The target, a Gp84 C-terminal domain-containing protein from bacteriophage phiJL001: MSRVEIYTVTYDFNRWYYTSADDPHVENVVTWRPVPIRRSGVELQSNPEAGEFEIKVPLDLEFLELFRVSPPSGMVTLLCQSFDSATPGQKSVVFKGSIINVTWGLESATILCESSSQAIRRMGLRRNYQYGCPHMLYGGECRVNRNDFLTTGSASNVTGTSVDLIAAAGKPDDWFAGGYIEYTHSELQTVERISVGSSVGASGTLNLFSYPVGLIGGAEVRAYAGCNRTIQECTDKFNNTENYGGMPFIPSKNPFGSDPLY

The starting design, an 86-residue minibinder: GGMTREEFLKFMYEYLKEKMGDVVTFEEFKEMFEVAGNNLERLKELLSKFTEDQLKMLIGILEMMIMMADDDDIVNEADNIIDQIN

The predicted pose of the binder on its target:
């Protein structure tokens, strides 16, 4: 077999290793396990529409557990590399970026990824590029106390993946984007957590990444503000610049011997 | 983008130094990438200069390098270094 593709998924300090080849790939201390993976054709052109990467994987892959109940609060990255089986040390990057969504099908899960270059461009529209913070929001590295950014209220107008929380009205648009809600499942009495994709400041509408199973009108909802992973928001919204884990501004020119890095 | 390999490595070394101080020299930092995947004993020796907490921070820096680098060799080398730490 002349061409091999390997996939490395990373979350926090955990890594999962897979190959679409028929045989395992063993290199140094790591084995990429054969699994039936199909990927989209990612073009190496500058076309923005070609920057998205999608793979279909078996439903039983280990990293999928990160997404079954709620999206992970930290960054989950995907690296896809290819090489000729005769020269495995000469690898080419097919794709690198973060996993932004998992869709569960009957026979396979579909993994949607955003390329790292697309994410960097999005943040650098008027300035040098920056690399977003990889820390879990409210986690041990971030150190923000989530209770300082909590809004508690009653759910209303629970429709699809949308819920109104009147207590959240009056915040800026997307105050809760990248954050999450917690509520108690009406039947199971378990605490459920669902990430917020966007929020409407005027109405307190929270648009969630998944259907809020067991959430009924009148139930108490705890909404925690979100972070867009930029130094600006970390500074202005959270007053937490000292714990920011990203690269605030990547110079477009040689940085040797110039300003200190953050 | 537009940085050469050495410019990128120096940029990331200054970031590492800002986060954890003078654990390694720039030449030692560059060497980690040169020996990744082909001299595991030397790589382990260089990594032994880091405390456990510093290794956690180094993993984070290497992940950023993977996502930011234009050079596929740097991506492969950084990936190999992370695997050796874990």
């Amino acid at each position: 077999m002349s061409r091999v593709e390997i996939y490395t998924v990373t979350y926090d300090f955990n890594r999962w290793y897979y190959t679409s080849a028929d045989d395992p790939h063993v290199e140094n201390v790591v084995t990429w396990r054969p699994v039936p993976i199909r990927r989209s054709g990612v073009e190496l052109q500058s076309n923005p529409e070609a920057g998205e990467f999608e793979i279909k994987v078996p439903l039983d892959l280990e990293f999928l557990e990160l997404f079954r109940v709620s999206p992970p609060s930290g960054m989950v990255t995907l690296l896809c590399q290819s090489f000729d089986s005769a020269t495995p040390g000469q690898k080419s990057v097919v794709f690198k970026g973060s996993i932004i969504n998992v869709t569960w099908g009957l026979e396979s899960a579909t993994i949607l990824c955003e390329s790292s270059s697309q994410a960097i461009r999005r943040m650098g529209l008027r300035r040098n590029y920056q690399y977003g913070c990889p820390h879990m929001l409210y986690g041990g590295e971030c150190r923000v106390n989530r209770n300082d950014f909590l809004t508690t209220g009653s759910a209303s107008n629970v429709t699809g993946t949308s819920v109104d929380l009147i207590a959240a009205a009056g915040k800026p648009d997307d105050w809760f984007a990248g954050g999450y809600i917690e509520y108690t499942h009406s039947e199971l009495q378990t605490v459920e957590r669902i990430s917020v994709g966007s929020s409407v400041g005027a109405s307190g509408t929270l648009n969630l990444f998944s259907y809020p199973v067991g959430l009924i009108g009148g139930a108490e909802v705890r909404a925690y503000a979100g972070c867009n992973r930029t130094i600006q928001e970390c500074t202005d919204k959270f007053n937490n610049t000292e714990n920011y884990g990203g690269m605030p501004f990547i110079p477009s020119k040689n940085p040797f011997g110039s300003d200190p890095l953050y | 983008g537009g940085m050469t390999r050495e410019e990128f490595l120096k940029f990331m070394y200054e970031y590492l130094k800002e986060k954890m101080g003078d654990v390694v020299t720039f030449e030692e930092f560059k060497e980690m990438f040169e020996v990744a995947g082909n001299n595991l004993e030397r790589l382990k020796e260089l990594l032994s200069k880091f405390t456990e907490d510093q290794l956690k921070m180094l993993i984070g820096i290497l992940e950023m390098m993977i996502m930011m680098a234009d050079d596929d060799d740097i991506v492969n080398e950084a990936d190999n270094i992370i695997d050796q730490i874990n």

The site spans a strand surface (R15, Y17, L79, V93, K96), a helix around S116 and a loop running through M247 and P251. The binder lays helix 5 on the strands and helix 1 against the loop, with helix 4 between them. All structures and binding outcomes here are computed, and none has been tested experimentally. Each step edits the parent, the best design so far.

## Step 1: F11M and D72Y

In our computational screen, F11M with D72Y is predicted to weaken binding sharply. In the parent, F11 rests against the target's M247, I250 and P251, while D72 hydrogen-bonds to the backbone of target V93. The variant cannot be placed reliably, so either edit could be responsible.

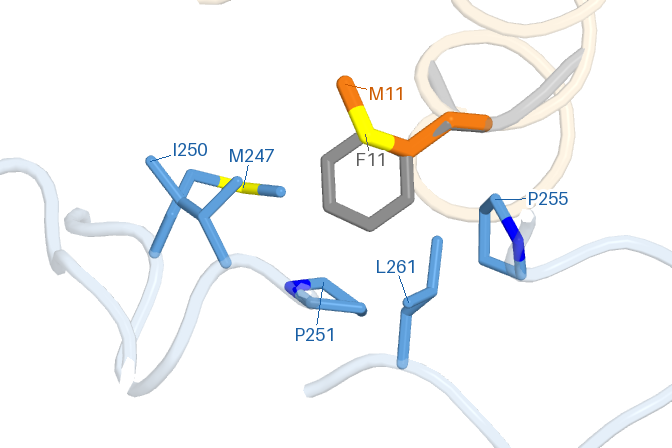
F11M overlaid on the parent's pose near target M247, I250 and P251, with the old side chain gray, the new orange and the target blue. Dashes in these pictures mark polar contacts in a single prediction; the text follows the consensus of the predictions, so the two can differ.

## Step 2: I66R and D79R

In this model, I66R with D79R appears to leave the binder much worse at binding, with no dependable pose. D79 forms a salt bridge with target R15, and I66 makes a backbone hydrogen bond to target K96. Putting arginines near two positive residues plausibly causes repulsion.

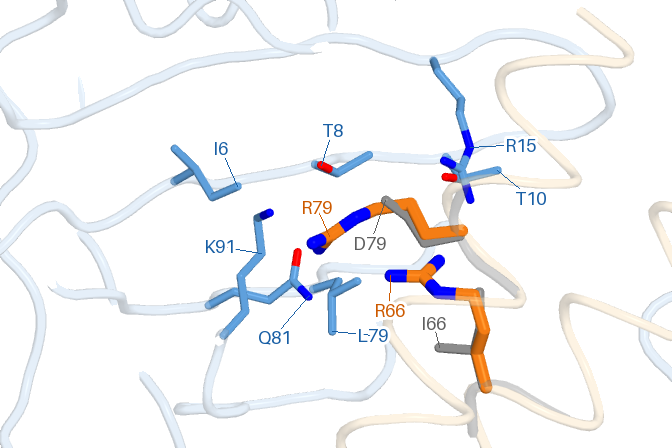
D79R and I66R overlaid on the parent's pose near target T10, R15 and L79.

## Step 3: G60Y, M67F and D79T

Relative to the parent, G60Y, M67F and D79T raise predicted affinity, and all carry forward. The binder shifts, and in helix 4, Y60 reaches target Y131, G132 and P134, where glycine made no lasting contact. F67 trades target T77 and Y131 for the nonpolar M75 and I120. T79 gives up the salt bridge, so added aromatic packing may outweigh that loss.

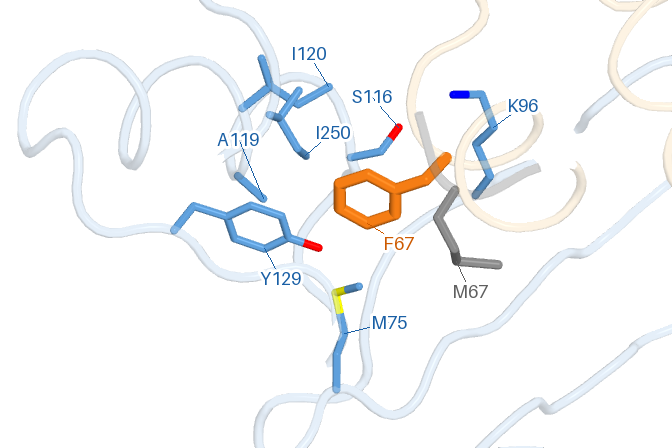
M67F among target M75, K96, S116 and I120.

## Step 4: K19Y and M68I

With K19Y and M68I installed, the design is predicted to be a far superior binder and becomes the parent. K19 only grazes target G245, whereas Y19 lies against P248 in that loop. I68 turns a glancing contact with target I120 into steady packing. Both edits bring nonpolar surfaces together, a likely source of the gain.

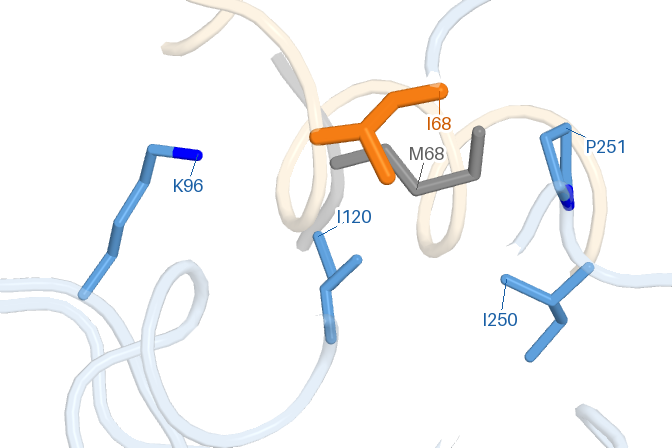
M68I near target K96, I120 and I250.

## Step 5: G2P, Y60F and V75L

G2P, Y60F and V75L together are predicted to weaken binding greatly, and no convincing complex forms. The edits stiffen the N-terminus, remove a hydroxyl near target Y131 and P134, and enlarge a side chain seated against target L79, V93 and K96. Their effects cannot be separated.

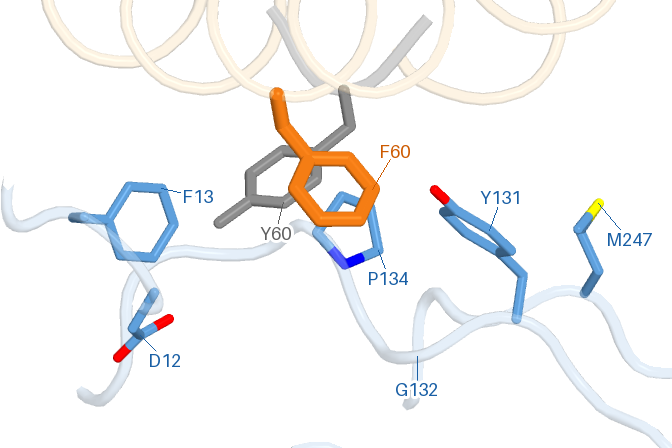
Y60F near target Y131, G132 and P134.

## Step 6: F11Y, F67Q and D72F

In the model, F11Y, F67Q and D72F leave the binder far worse at binding, with its placement uncertain. Polar glutamine may suit F67's contacts with target M75, A119 and I120 poorly. Phenylalanine also lacks the carboxylate D72 offers target V93, and Y11 adds a hydroxyl where F11 meets target P251.

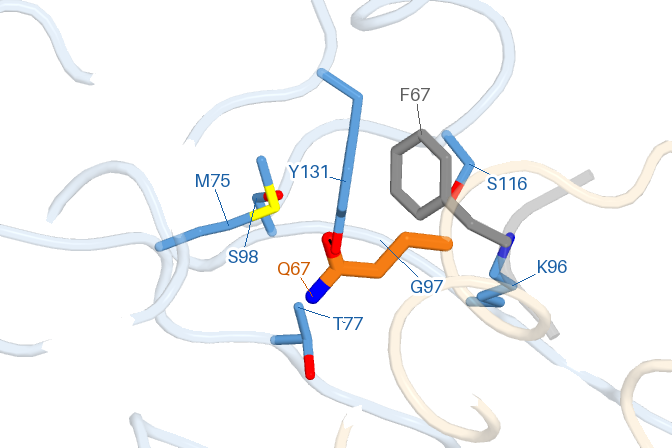
F67Q near target M75, K96 and S116.

## Step 7: M57Y and E63V

Against the parent, M57Y with E63V lowers predicted affinity steeply. M57 sits against target G245, and E63 just brushes target T10 and Y131. A bulky ring might crowd the loop, but without a trustworthy pose the cause stays open.

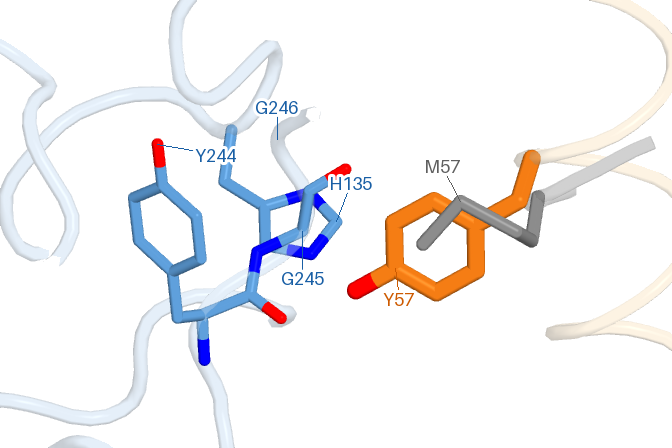
M57Y overlaid on the parent's pose near target H135, Y244 and G245.

## Step 8: E63Q and A69S

With E63Q and A69S, the design is expected to be a superior binder, and both edits are kept. Q63 packs against target T10 and hydrogen-bonds to the backbone of target D12; a neutral amide probably suits this acidic neighbor better than glutamate. S69 preserves alanine's backbone bond to target K96. In helix 1, Y15 and Y19 also engage target F249.

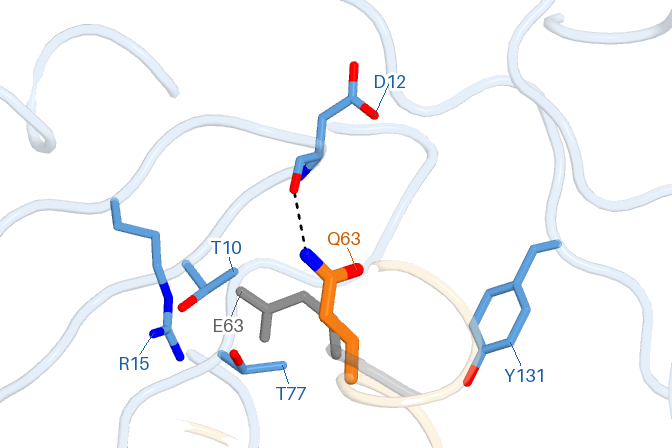
E63Q beside target T10, D12 and R15.

## Step 9: F11Y, Y19M and I82E

F11Y, Y19M and I82E are predicted to weaken binding. Y11 gains a hydrogen bond to target I250, and E82 a salt bridge with target R15. However, the pose shifts, M19 loses tyrosine's hold on target P248 and F249, and the binder's Y15 lets go of the same loop. Those losses seem to outweigh the gains.

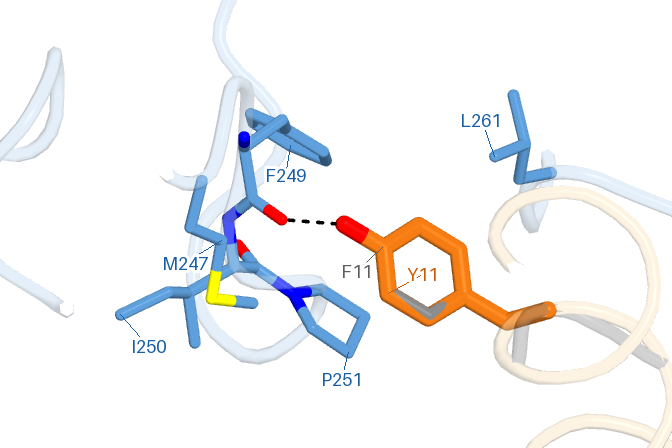
F11Y near target I250, P251 and L261, with the parent overlaid on the new pose.

## Step 10: Y60H and F67Y

In this model, Y60H with F67Y appears to make the binder worse at binding. The smaller H60 still touches target F13 and P134 but loses M247 and the hydrogen bonds to D12 and G245. As the pose shifts, Y67 leaves target A119 and I120, perhaps because its hydroxyl fits that nonpolar patch badly.

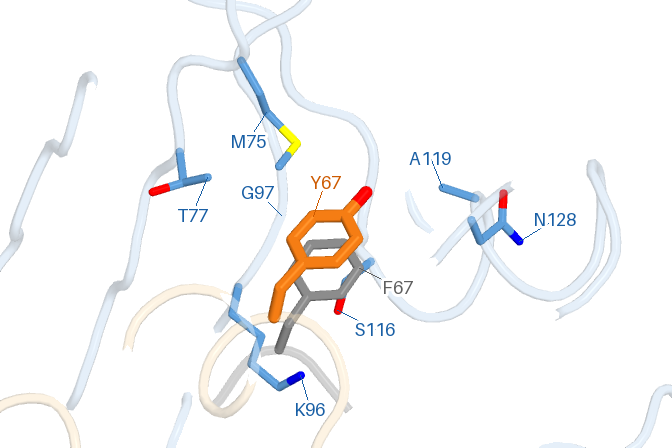
F67Y near target M75, S116 and A119.

## Step 11: Y19I and M57F

Compared with the parent, Y19I and M57F lower computed affinity. F57 picks up target P134, but I19 makes no lasting contact, and the binder's Y15 again releases target F249, I250 and P251. As in step 9, this suggests that the two tyrosines hold the loop together.

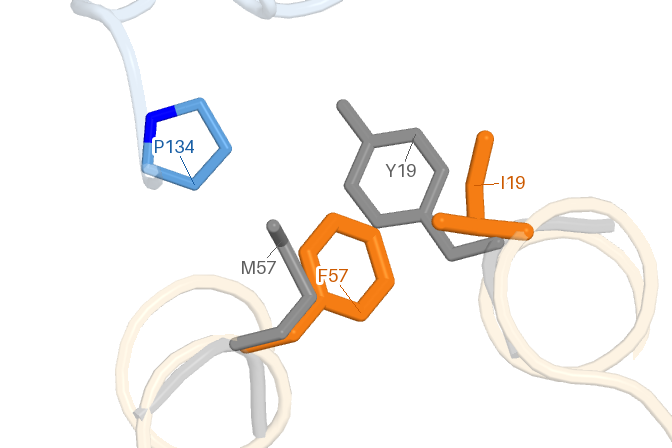
Y19I and M57F with target P134, the parent overlaid on the new pose.

## Step 12: D70E and D83E

With D70E and D83E installed, the design is predicted to be a far inferior binder. Either acid at position 70 only skims target F256. In helix 5, E83 bonds to target N28, abandoning aspartate's salt bridge with R15 and hydrogen bond to Y17. Side-chain length seems to matter here, though binder Y15 and Y19 also lose contacts with target F249.

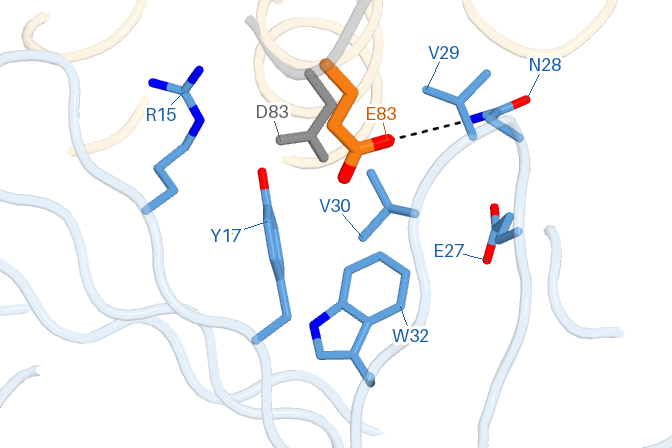
D83E among target R15, Y17, N28 and V30.

## Step 13: Y15R, Y19V and D83L

In the screen, Y15R, Y19V and D83L are predicted to weaken binding severely. The pose moves, and neither helix 1 replacement keeps hold of the target loop. L83 packs against target Y17, N28, V30 and W32 but cannot form aspartate's polar bonds. Both ends of the interface probably suffer.

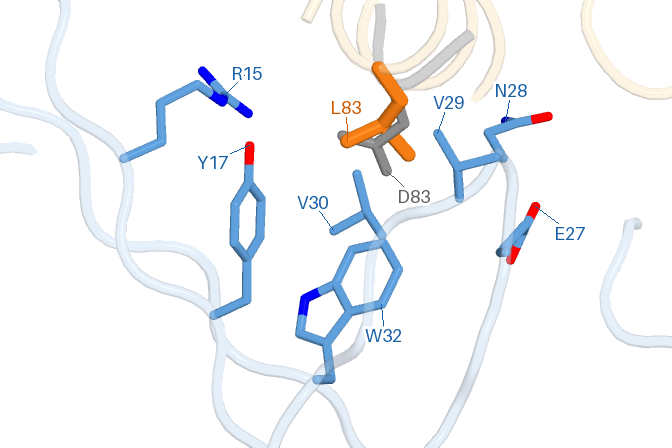
D83L among target Y17, N28, V30 and W32.

## Step 14: I82R and N86Q

In the model, I82R with N86Q leaves the binder much worse at binding. Like isoleucine, R82 lies against target R15, but it brings a positive charge whose repulsion may outweigh its new hydrogen bond to target T10. Q86 loses asparagine's faint contacts with target F13 and R15.

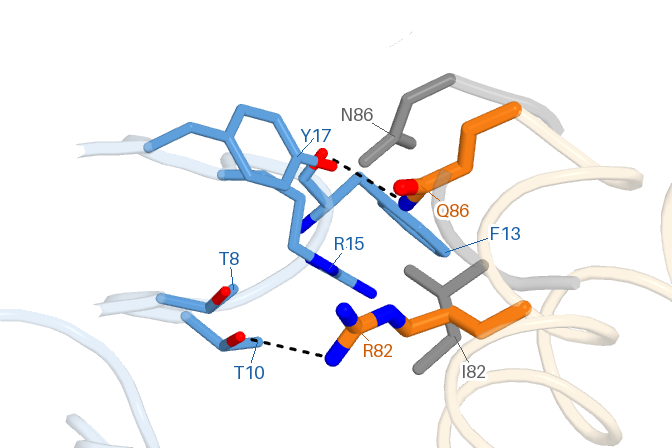
I82R and N86Q near target T10, F13 and R15.

## Step 15: D72N and V75A

From the parent's baseline, D72N with V75A lowers predicted affinity drastically, leaving no reliable pose. N72 removes the charge from a hydrogen-bond partner of target V93, and A75 offers less surface to target L79, V93 and K96. Either could loosen helix 5.

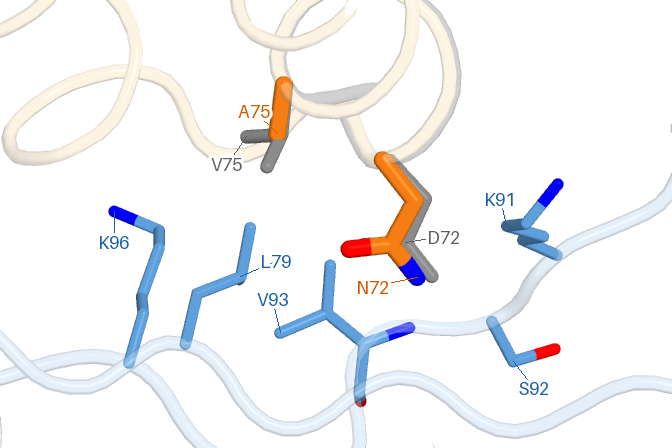
V75A and D72N overlaid on the parent's pose near target L79, V93 and K96.

## Step 16: T4S, S69Q and V75I

With T4S, S69Q and V75I, the design is expected to be a markedly inferior binder. Position 4 stays off the target, and Q69 and I75 keep their predecessors' partners, so local contacts do not explain the drop. Elsewhere, binder Y15 and Y19 lose contacts with target F249.

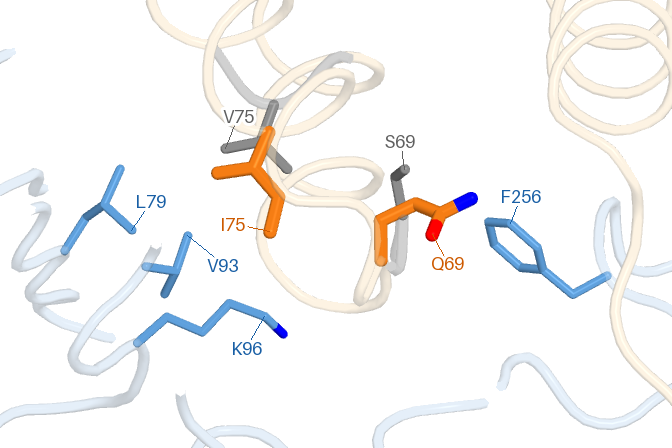
V75I and S69Q near target L79, V93 and K96.

## What the target wants

The best design comes from step 8. It carries K19Y, G60Y, E63Q, M67F, M68I, A69S and D79T, and is predicted to bind far better than the start.

Its sequence: GGMTREEFLKFMYEYLKEYMGDVVTFEEFKEMFEVAGNNLERLKELLSKFTEDQLKMLIYILQMMIFISDDDDIVNEATNIIDQIN

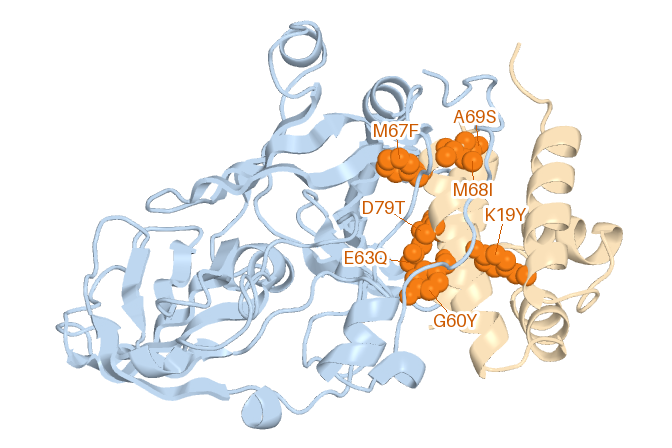
The final complex, with the target pale blue, the binder pale orange and changed side chains as orange spheres.

Because edits came in groups, preferences at single positions are inferences. In helix 1, the predictions favor tyrosines at 15 and 19, which both pack against the target's P248–P251 loop and hydrogen-bond to its backbone. In helix 4, they favor tyrosine at 60 and neutral glutamine at 63 near target D12, with nonpolar F67 and I68 against target I120. In helix 5, they favor keeping D72 and V75 at target V93, threonine at 79, and the short acid D83 at target R15 and Y17.

The predictions argue against positive charge near target R15, polar replacements at binder position 67 and nonaromatic side chains at 19. Even modest substitutions at 72, 75 or 83 deserve caution, since every variant that changes one of them is predicted to bind far worse.